Engineer: A lone tryptophan sits among the leucines and isoleucines of this site, on the HTH arsR-type domain-containing protein from Acidihalobacter aeolianus.

The target is: MSRALKSLAHPLRLALLDTLGDKEMSTKELQQQVGSTQQNVLQHLGILHDGGWVARRRIGPSYIYRANTTGTTEVYELIKDIIYPS

The starting minibinder, with 67 residues and three helices, is: MSKERKKKIRKEVKEKLKEIKEDLGEMDGEEVAIFARVMKRFIREKFGDDEVVEELLDALEKVAKKL

Here is the predicted structure of the unmutated complex.
Amino acid sequence: MSRALKSLAHPLRLALLDTLGDKEMSTKELQQQVGSTQQNVLQHLGILHDGGWVARRRIGPSYIYRANTTGTTEVYELIKDIIYPS
Amino acid sequence: MSKERKKKIRKEVKEKLKEIKEDLGEMDGEEVAIFARVMKRFIREKFGDDEVVEELLDALEKVAKKL
């Protein structure tokens, strides 16, 4: 099982990704939606970022997060044969 | 899309979800449903929204509800 999929094996990380959807959200906005501490949200966003599930961009002193579909090569490898049988 | 192709997609999705659930530890039904919803979004973005992709996504959601 890939590292990218293991980075999803936590309720808060699943909730963060589900909340993001196709939106861009700050850490504060995500914190308010999932009902956790800033430190906890930042820790799990870091894990998601390292796993390729989120991208971030800087706006002034803050970061804005979004789902990162281009970084999930391991998802592609898991399902490509279902979509493109050889 | 043929009926045989739809059955094959459902079977393969079921097998993959079972492997994922076992490897990531026990997830409850709500966690599996959220996982399926998240994966559905990433798969649609990565592969597009054609008939084959939509059948895979439908199978993913339905199988996740049963696991």

What kind of evidence do we have?

Analyst: Every structure and outcome here is a computed prediction, and none is a laboratory measurement. Each variant is compared with the reference, the best design up to that point.

Engineer: What does p.Lys46Asn do to the binder?

Analyst: It is a predicted gain and becomes the reference. Lys46, in the second helix, rests against the target's Tyr76. Asparagine keeps that contact and hydrogen-bonds to the target's Thr69 backbone, so a short amide seems well suited to this loop.

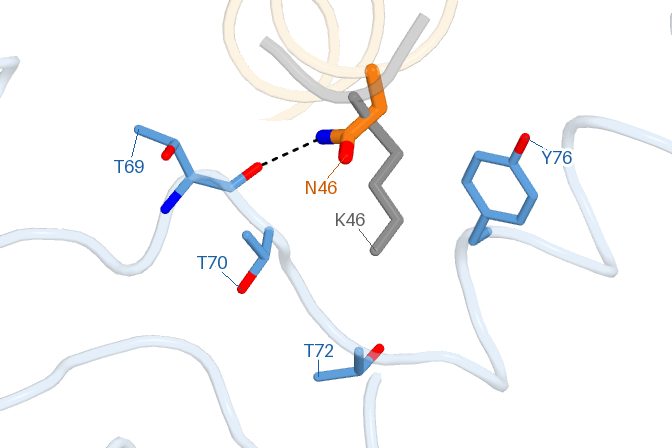
Binder p.Lys46Asn near target Thr69 and Tyr76, with the old side chain gray, the new one orange and target residues blue. In every panel, a dashed line is a polar contact in that particular model; some don't hold up in repeat predictions, and the text doesn't count them.

Engineer: And p.Phe42Lys, one helical turn earlier?

Analyst: The calculation strongly disfavors it. The phenylalanine ring lies against the target's Trp53, Val75 and Tyr76, whereas the lysine variant has no reliable placement. Burying a charge among those side chains is probably costly.

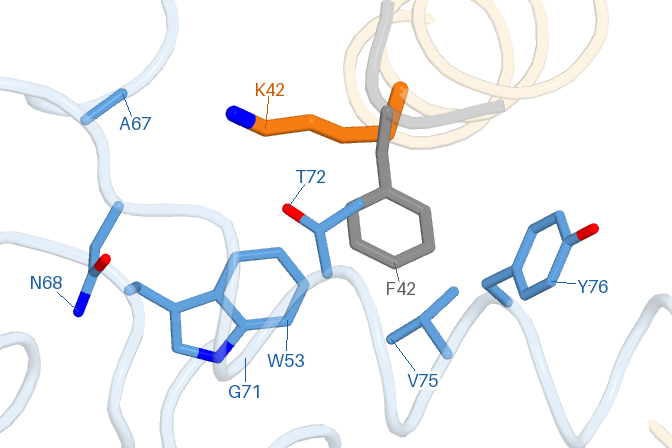
Binder p.Phe42Lys with target Trp53, Val75 and Tyr76.

Engineer: What about p.Arg37Lys + p.Asn46Ser + p.Asp50Phe?

Analyst: A large predicted loss, with no dependable binding mode. In the reference, Arg37 forms a salt bridge with the target's Asp18, while Asn46 and Asp50 hydrogen-bond to its Thr69 and Tyr84. All these polar links are altered together, so blame cannot be assigned.

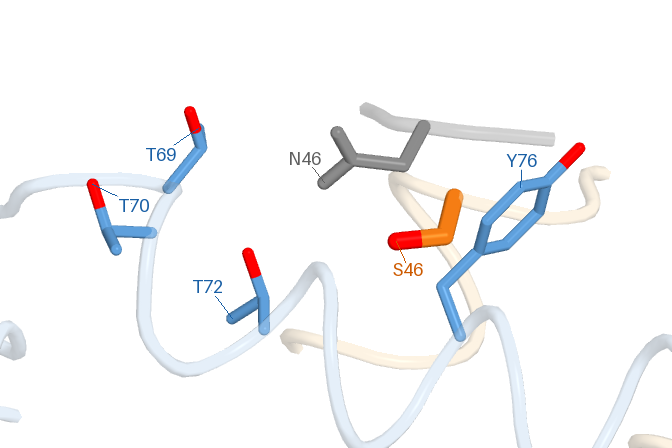
Binder p.Asn46Ser beside target Thr69, Thr70 and Tyr76.

Engineer: How does p.Glu12Leu + p.Glu31Met + p.Phe47Ile fare?

Analyst: The modelled interface deteriorates sharply, leaving the binder's position uncertain. The glutamates touch the target's Ile82 and Pro11, respectively, and the loop residue Phe47 covers its Tyr76, Ile79, Lys80 and Ile83. Losing that broad ring could matter, but this variant does not isolate it.

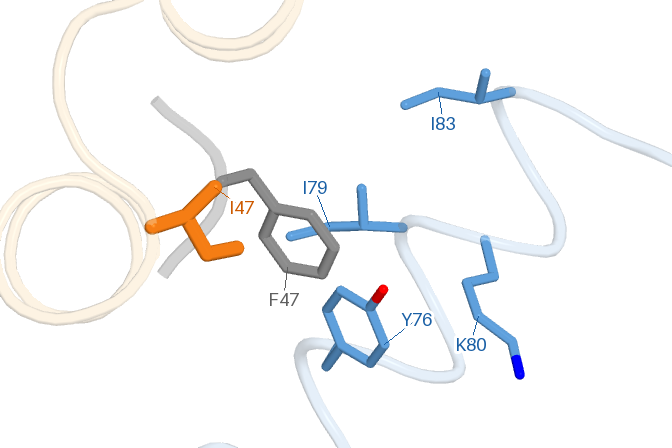
Binder p.Phe47Ile with target Tyr76, Ile79, Lys80 and Ile83.

Engineer: And p.Met27Val + p.Arg41Asn?

Analyst: This pair is heavily disfavored, and no convincing complex emerges. The binder's Met27, in a loop, has no consistent partner, and its Arg41 leans on the target's Gly21. Such sparse contacts do not explain the result.

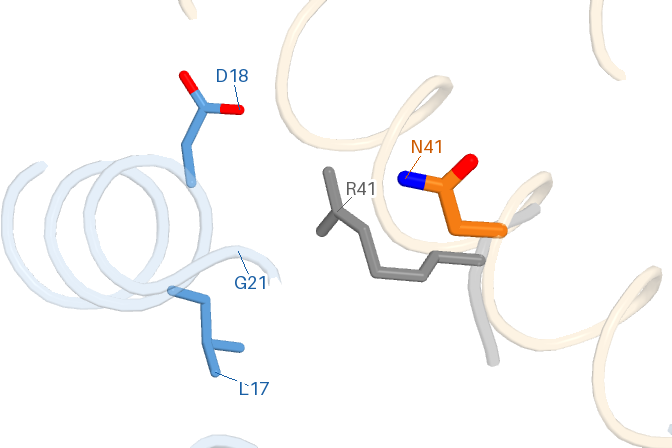
Binder p.Arg41Asn near target Leu17, Asp18 and Gly21.

Engineer: What happens with p.Lys8Arg + p.Lys16Leu in the first helix?

Analyst: The modelled interface improves, and both are carried forward. Lys8 has no stable contact, but arginine hydrogen-bonds to the target's Ile82 backbone and meets its Pro85. Position 16 goes from grazing the target's Leu78 to grazing its Leu5. The new bond could help, as could removing a charge near leucines.

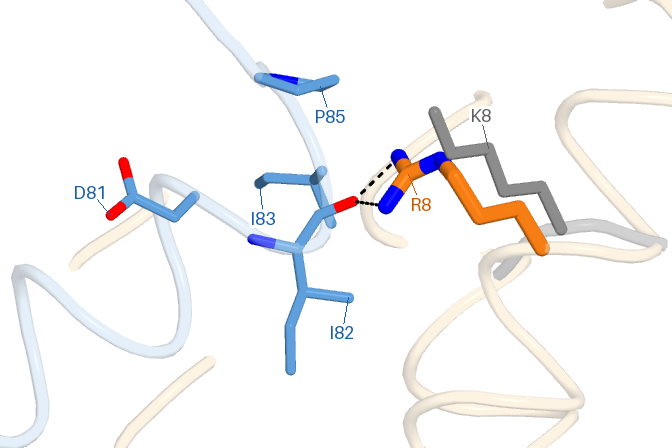
Binder p.Lys8Arg alongside target Ile82 and Pro85.

Engineer: Does p.Glu19Gln change anything?

Analyst: The prediction is essentially level, so the reference stays. Both side chains lie against the target's Met1, and only glutamate hydrogen-bonds to its backbone. That bond and the negative charge appear dispensable.

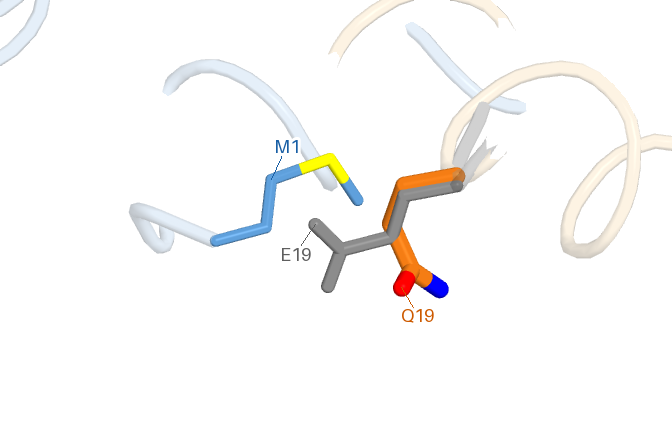
Binder p.Glu19Gln next to target Met1.

Engineer: What about p.Phe47Gln?

Analyst: It is disfavored by the calculation. Glutamine retains the target's Tyr76 but loses Ile79, Lys80 and Ile83. The binder shifts, and its Arg5 gives up a hydrogen bond to the target's Ile83 backbone. A polar amide seems a poor replacement for a ring spanning this largely hydrophobic surface.

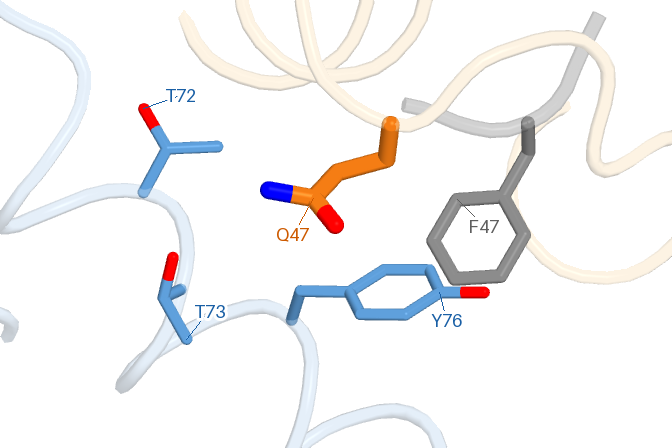
Binder p.Phe47Gln near target Thr72 and Tyr76, with the old binder laid onto the new pose.

Engineer: And p.Asp23Glu?

Analyst: The calculation favors it, making it the new reference. Aspartate, in the first helix, touches the target's Met1, and glutamate also reaches its Ala9. With charge unchanged, the extra methylene plausibly helps through reach and a greater preference for helix.

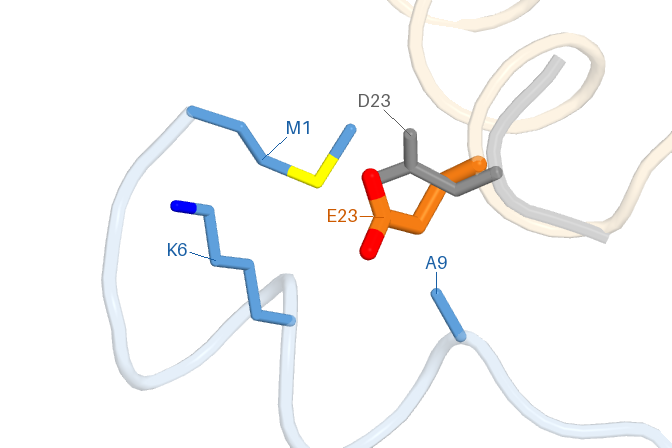
Binder p.Asp23Glu with target Met1, Lys6 and Ala9.

Engineer: How does p.Glu19Leu + p.Val38Ile + p.Ile43Val compare?

Analyst: It brings a predicted gain, and all three join the reference. Leu19 settles against the target's Met1, which glutamate by now only brushes. In the second helix, Ile38 extends valine's contact with the target's Leu17 to Leu8 and Leu14, while Val43 preserves the contact with its Ile79. Fuller hydrophobic packing is a likely reason, though the credit cannot be divided.

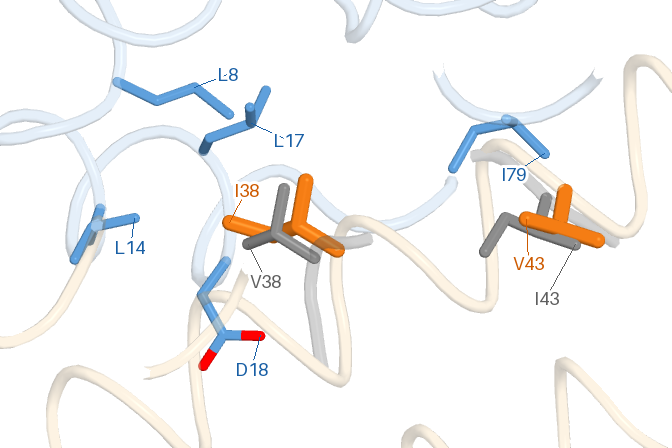
Binder p.Val38Ile + p.Ile43Val among target Leu8, Leu14, Leu17 and Ile79.

Engineer: What does p.Ile34Leu do?

Analyst: The modelled interface deteriorates greatly. Both isomers touch the target's Leu14 and Asp18, yet the binder moves, and its Arg5, Leu16 and Ile20 lose contacts. Perhaps the position of the side chain's branch determines how the second helix seats.

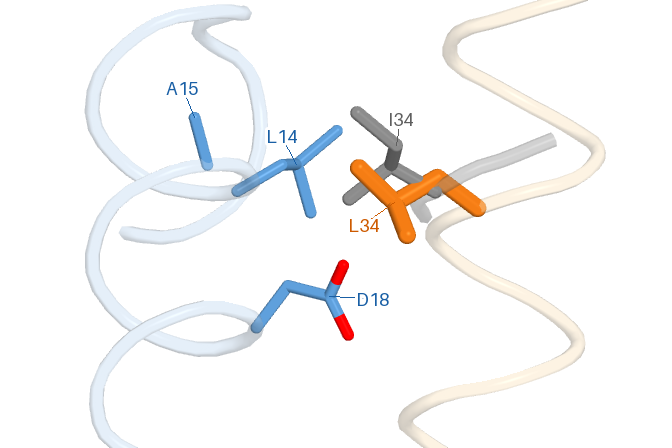
Binder p.Ile34Leu against target Leu14 and Asp18.

Engineer: And p.Glu12Leu + p.Asn46Ser + p.Val52Leu?

Analyst: The predicted loss is large. Leu12 touches the target's Ile83 as well as Ile82, but Ser46 lacks asparagine's hydrogen bond to the target's Thr69 and its contacts with Thr70 and Tyr76. In the third helix, Leu52 keeps the target's Ile83 and loses Tyr84. The whole binder shifts, and no single cause can be picked out.

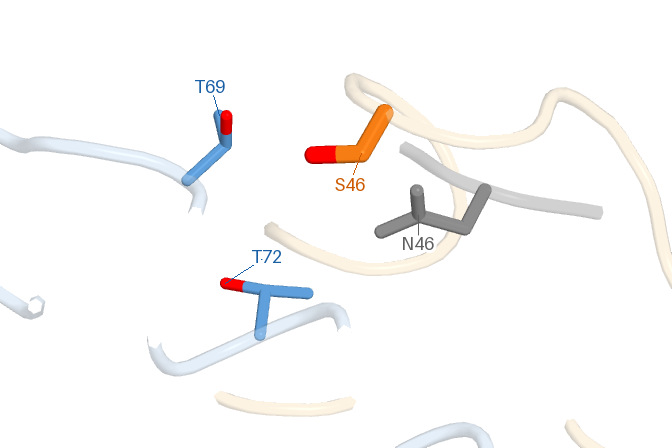
Binder p.Asn46Ser near target Thr69 and Thr72, with the old binder laid onto the new pose.

Engineer: What about p.Glu31Trp?

Analyst: The calculation finds little difference, and glutamate stays. Tryptophan adds the target's Ala15 to the existing Pro11 and Leu14 contacts, while the binder's Met27 leaves Pro11. The ring seems to fit without a net benefit.

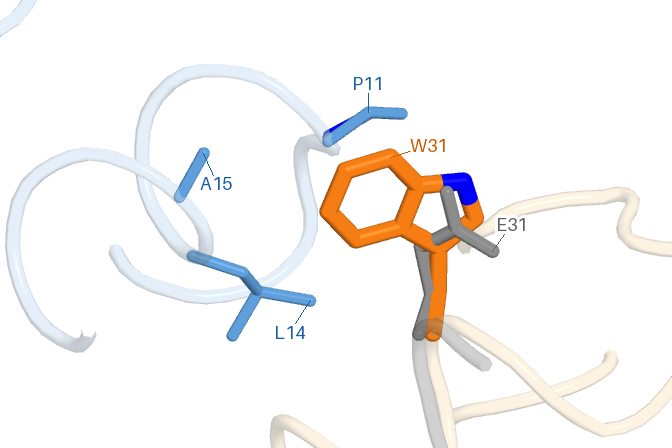
Binder p.Glu31Trp with target Pro11, Leu14 and Ala15.

Engineer: How does p.Glu12Gly + p.Ile20Val + p.Glu61Ser fare?

Analyst: It is a predicted loss. Gly12 only skims the target's Ile82, where glutamate packs. Position 20 trades the target's Met1 for Ala9, and position 61 has no lasting contact either way. Thinner packing along the first helix may be responsible.

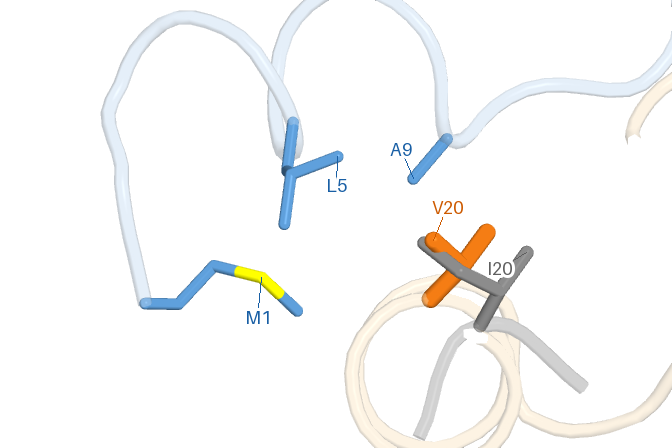
Binder p.Ile20Val near target Met1, Leu5 and Ala9.

Engineer: And p.Glu12Gly alone?

Analyst: It is strongly disfavored. Most of the contact with the target's Ile82 again disappears, and glycine may also loosen the helix. The contacts do not explain why it fares worse alone than in the preceding combination.

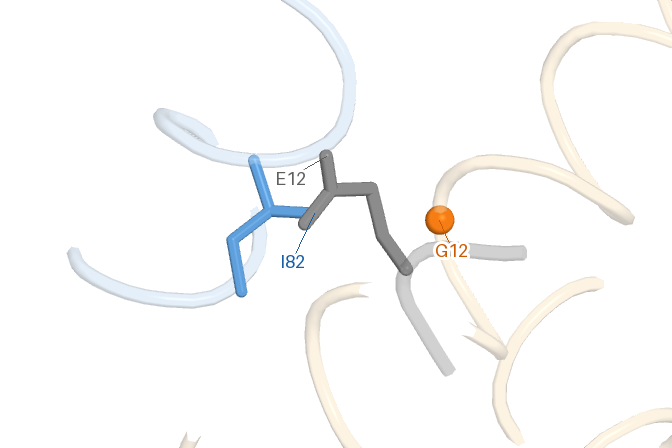
Binder p.Glu12Gly beside target Ile82.

Engineer: What does p.Arg41Leu do?

Analyst: It causes a large predicted loss. Both residues touch the target's Gly21, so packing offers no explanation. Arginine pairs with the target's Asp18 in the starting design, and its charge may still help near Asp18 and Asp22. That would also fit the earlier variant containing Asn41, but remains an inference.

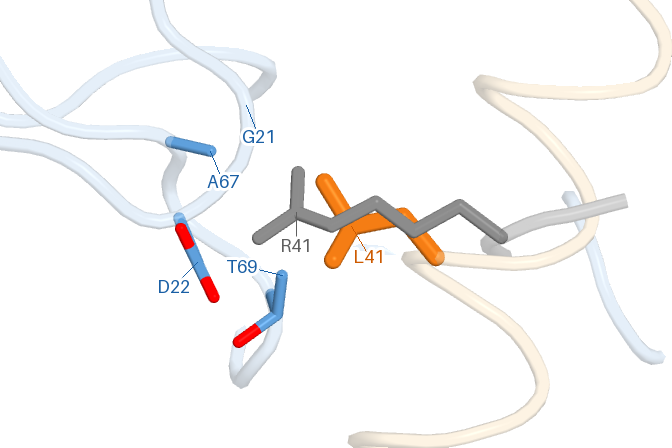
Binder p.Arg41Leu near target Gly21 and Asp22.

Engineer: Which design comes out best overall?

Analyst: The one carrying p.Lys8Arg + p.Lys16Leu + p.Glu19Leu + p.Asp23Glu + p.Val38Ile + p.Ile43Val + p.Lys46Asn. The calculation strongly favors it over the start and is confident in its interface.

Its sequence is: MSKERKKRIRKEVKELLKLIKEELGEMDGEEVAIFARIMKRFVRENFGDDEVVEELLDALEKVAKKL

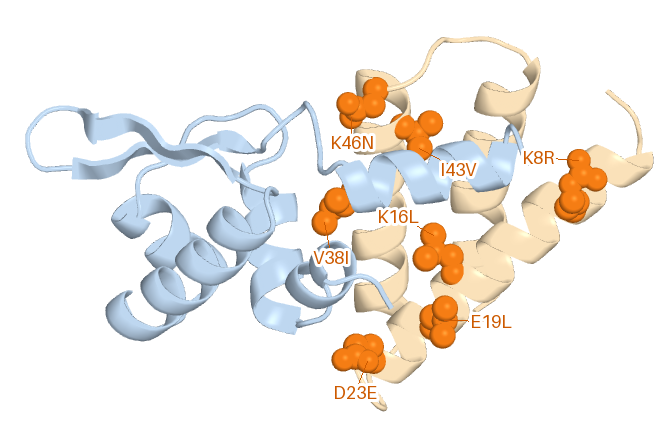
The final complex, with the target pale blue, the binder pale orange and side chains that differ from the start as orange spheres.

Engineer: So what does this target want from a binder?

Analyst: The predictions favor a hydrophobic face with well-placed polar partners. The binder's Ile34, Phe35 and Ile38 cover the target's patch of Leu5, Leu8, Leu14 and Leu17, and Met39 meets its Trp53. Aromatic rings at binder positions 42 and 47 lie along the target helix bearing Tyr76. The first helix contributes Glu12 against the target's Ile82 and the longer Glu23 reaching its Ala9.

Among the polar links, the clearest preference is for binder Asn46, bonding to the target's Thr69 backbone. The favored design also keeps Arg5, Arg37 and Asp50, paired with the target's Ile83, Asp18 and Tyr84, respectively, though none is varied alone. Binder positions 19 and 31 appear more tolerant.

The predictions argue against lysine at binder position 42, glutamine at 47, glycine at 12, and leucine at 34 or 41. Hydrophobicity alone seems insufficient here, since shape and charge also appear to matter.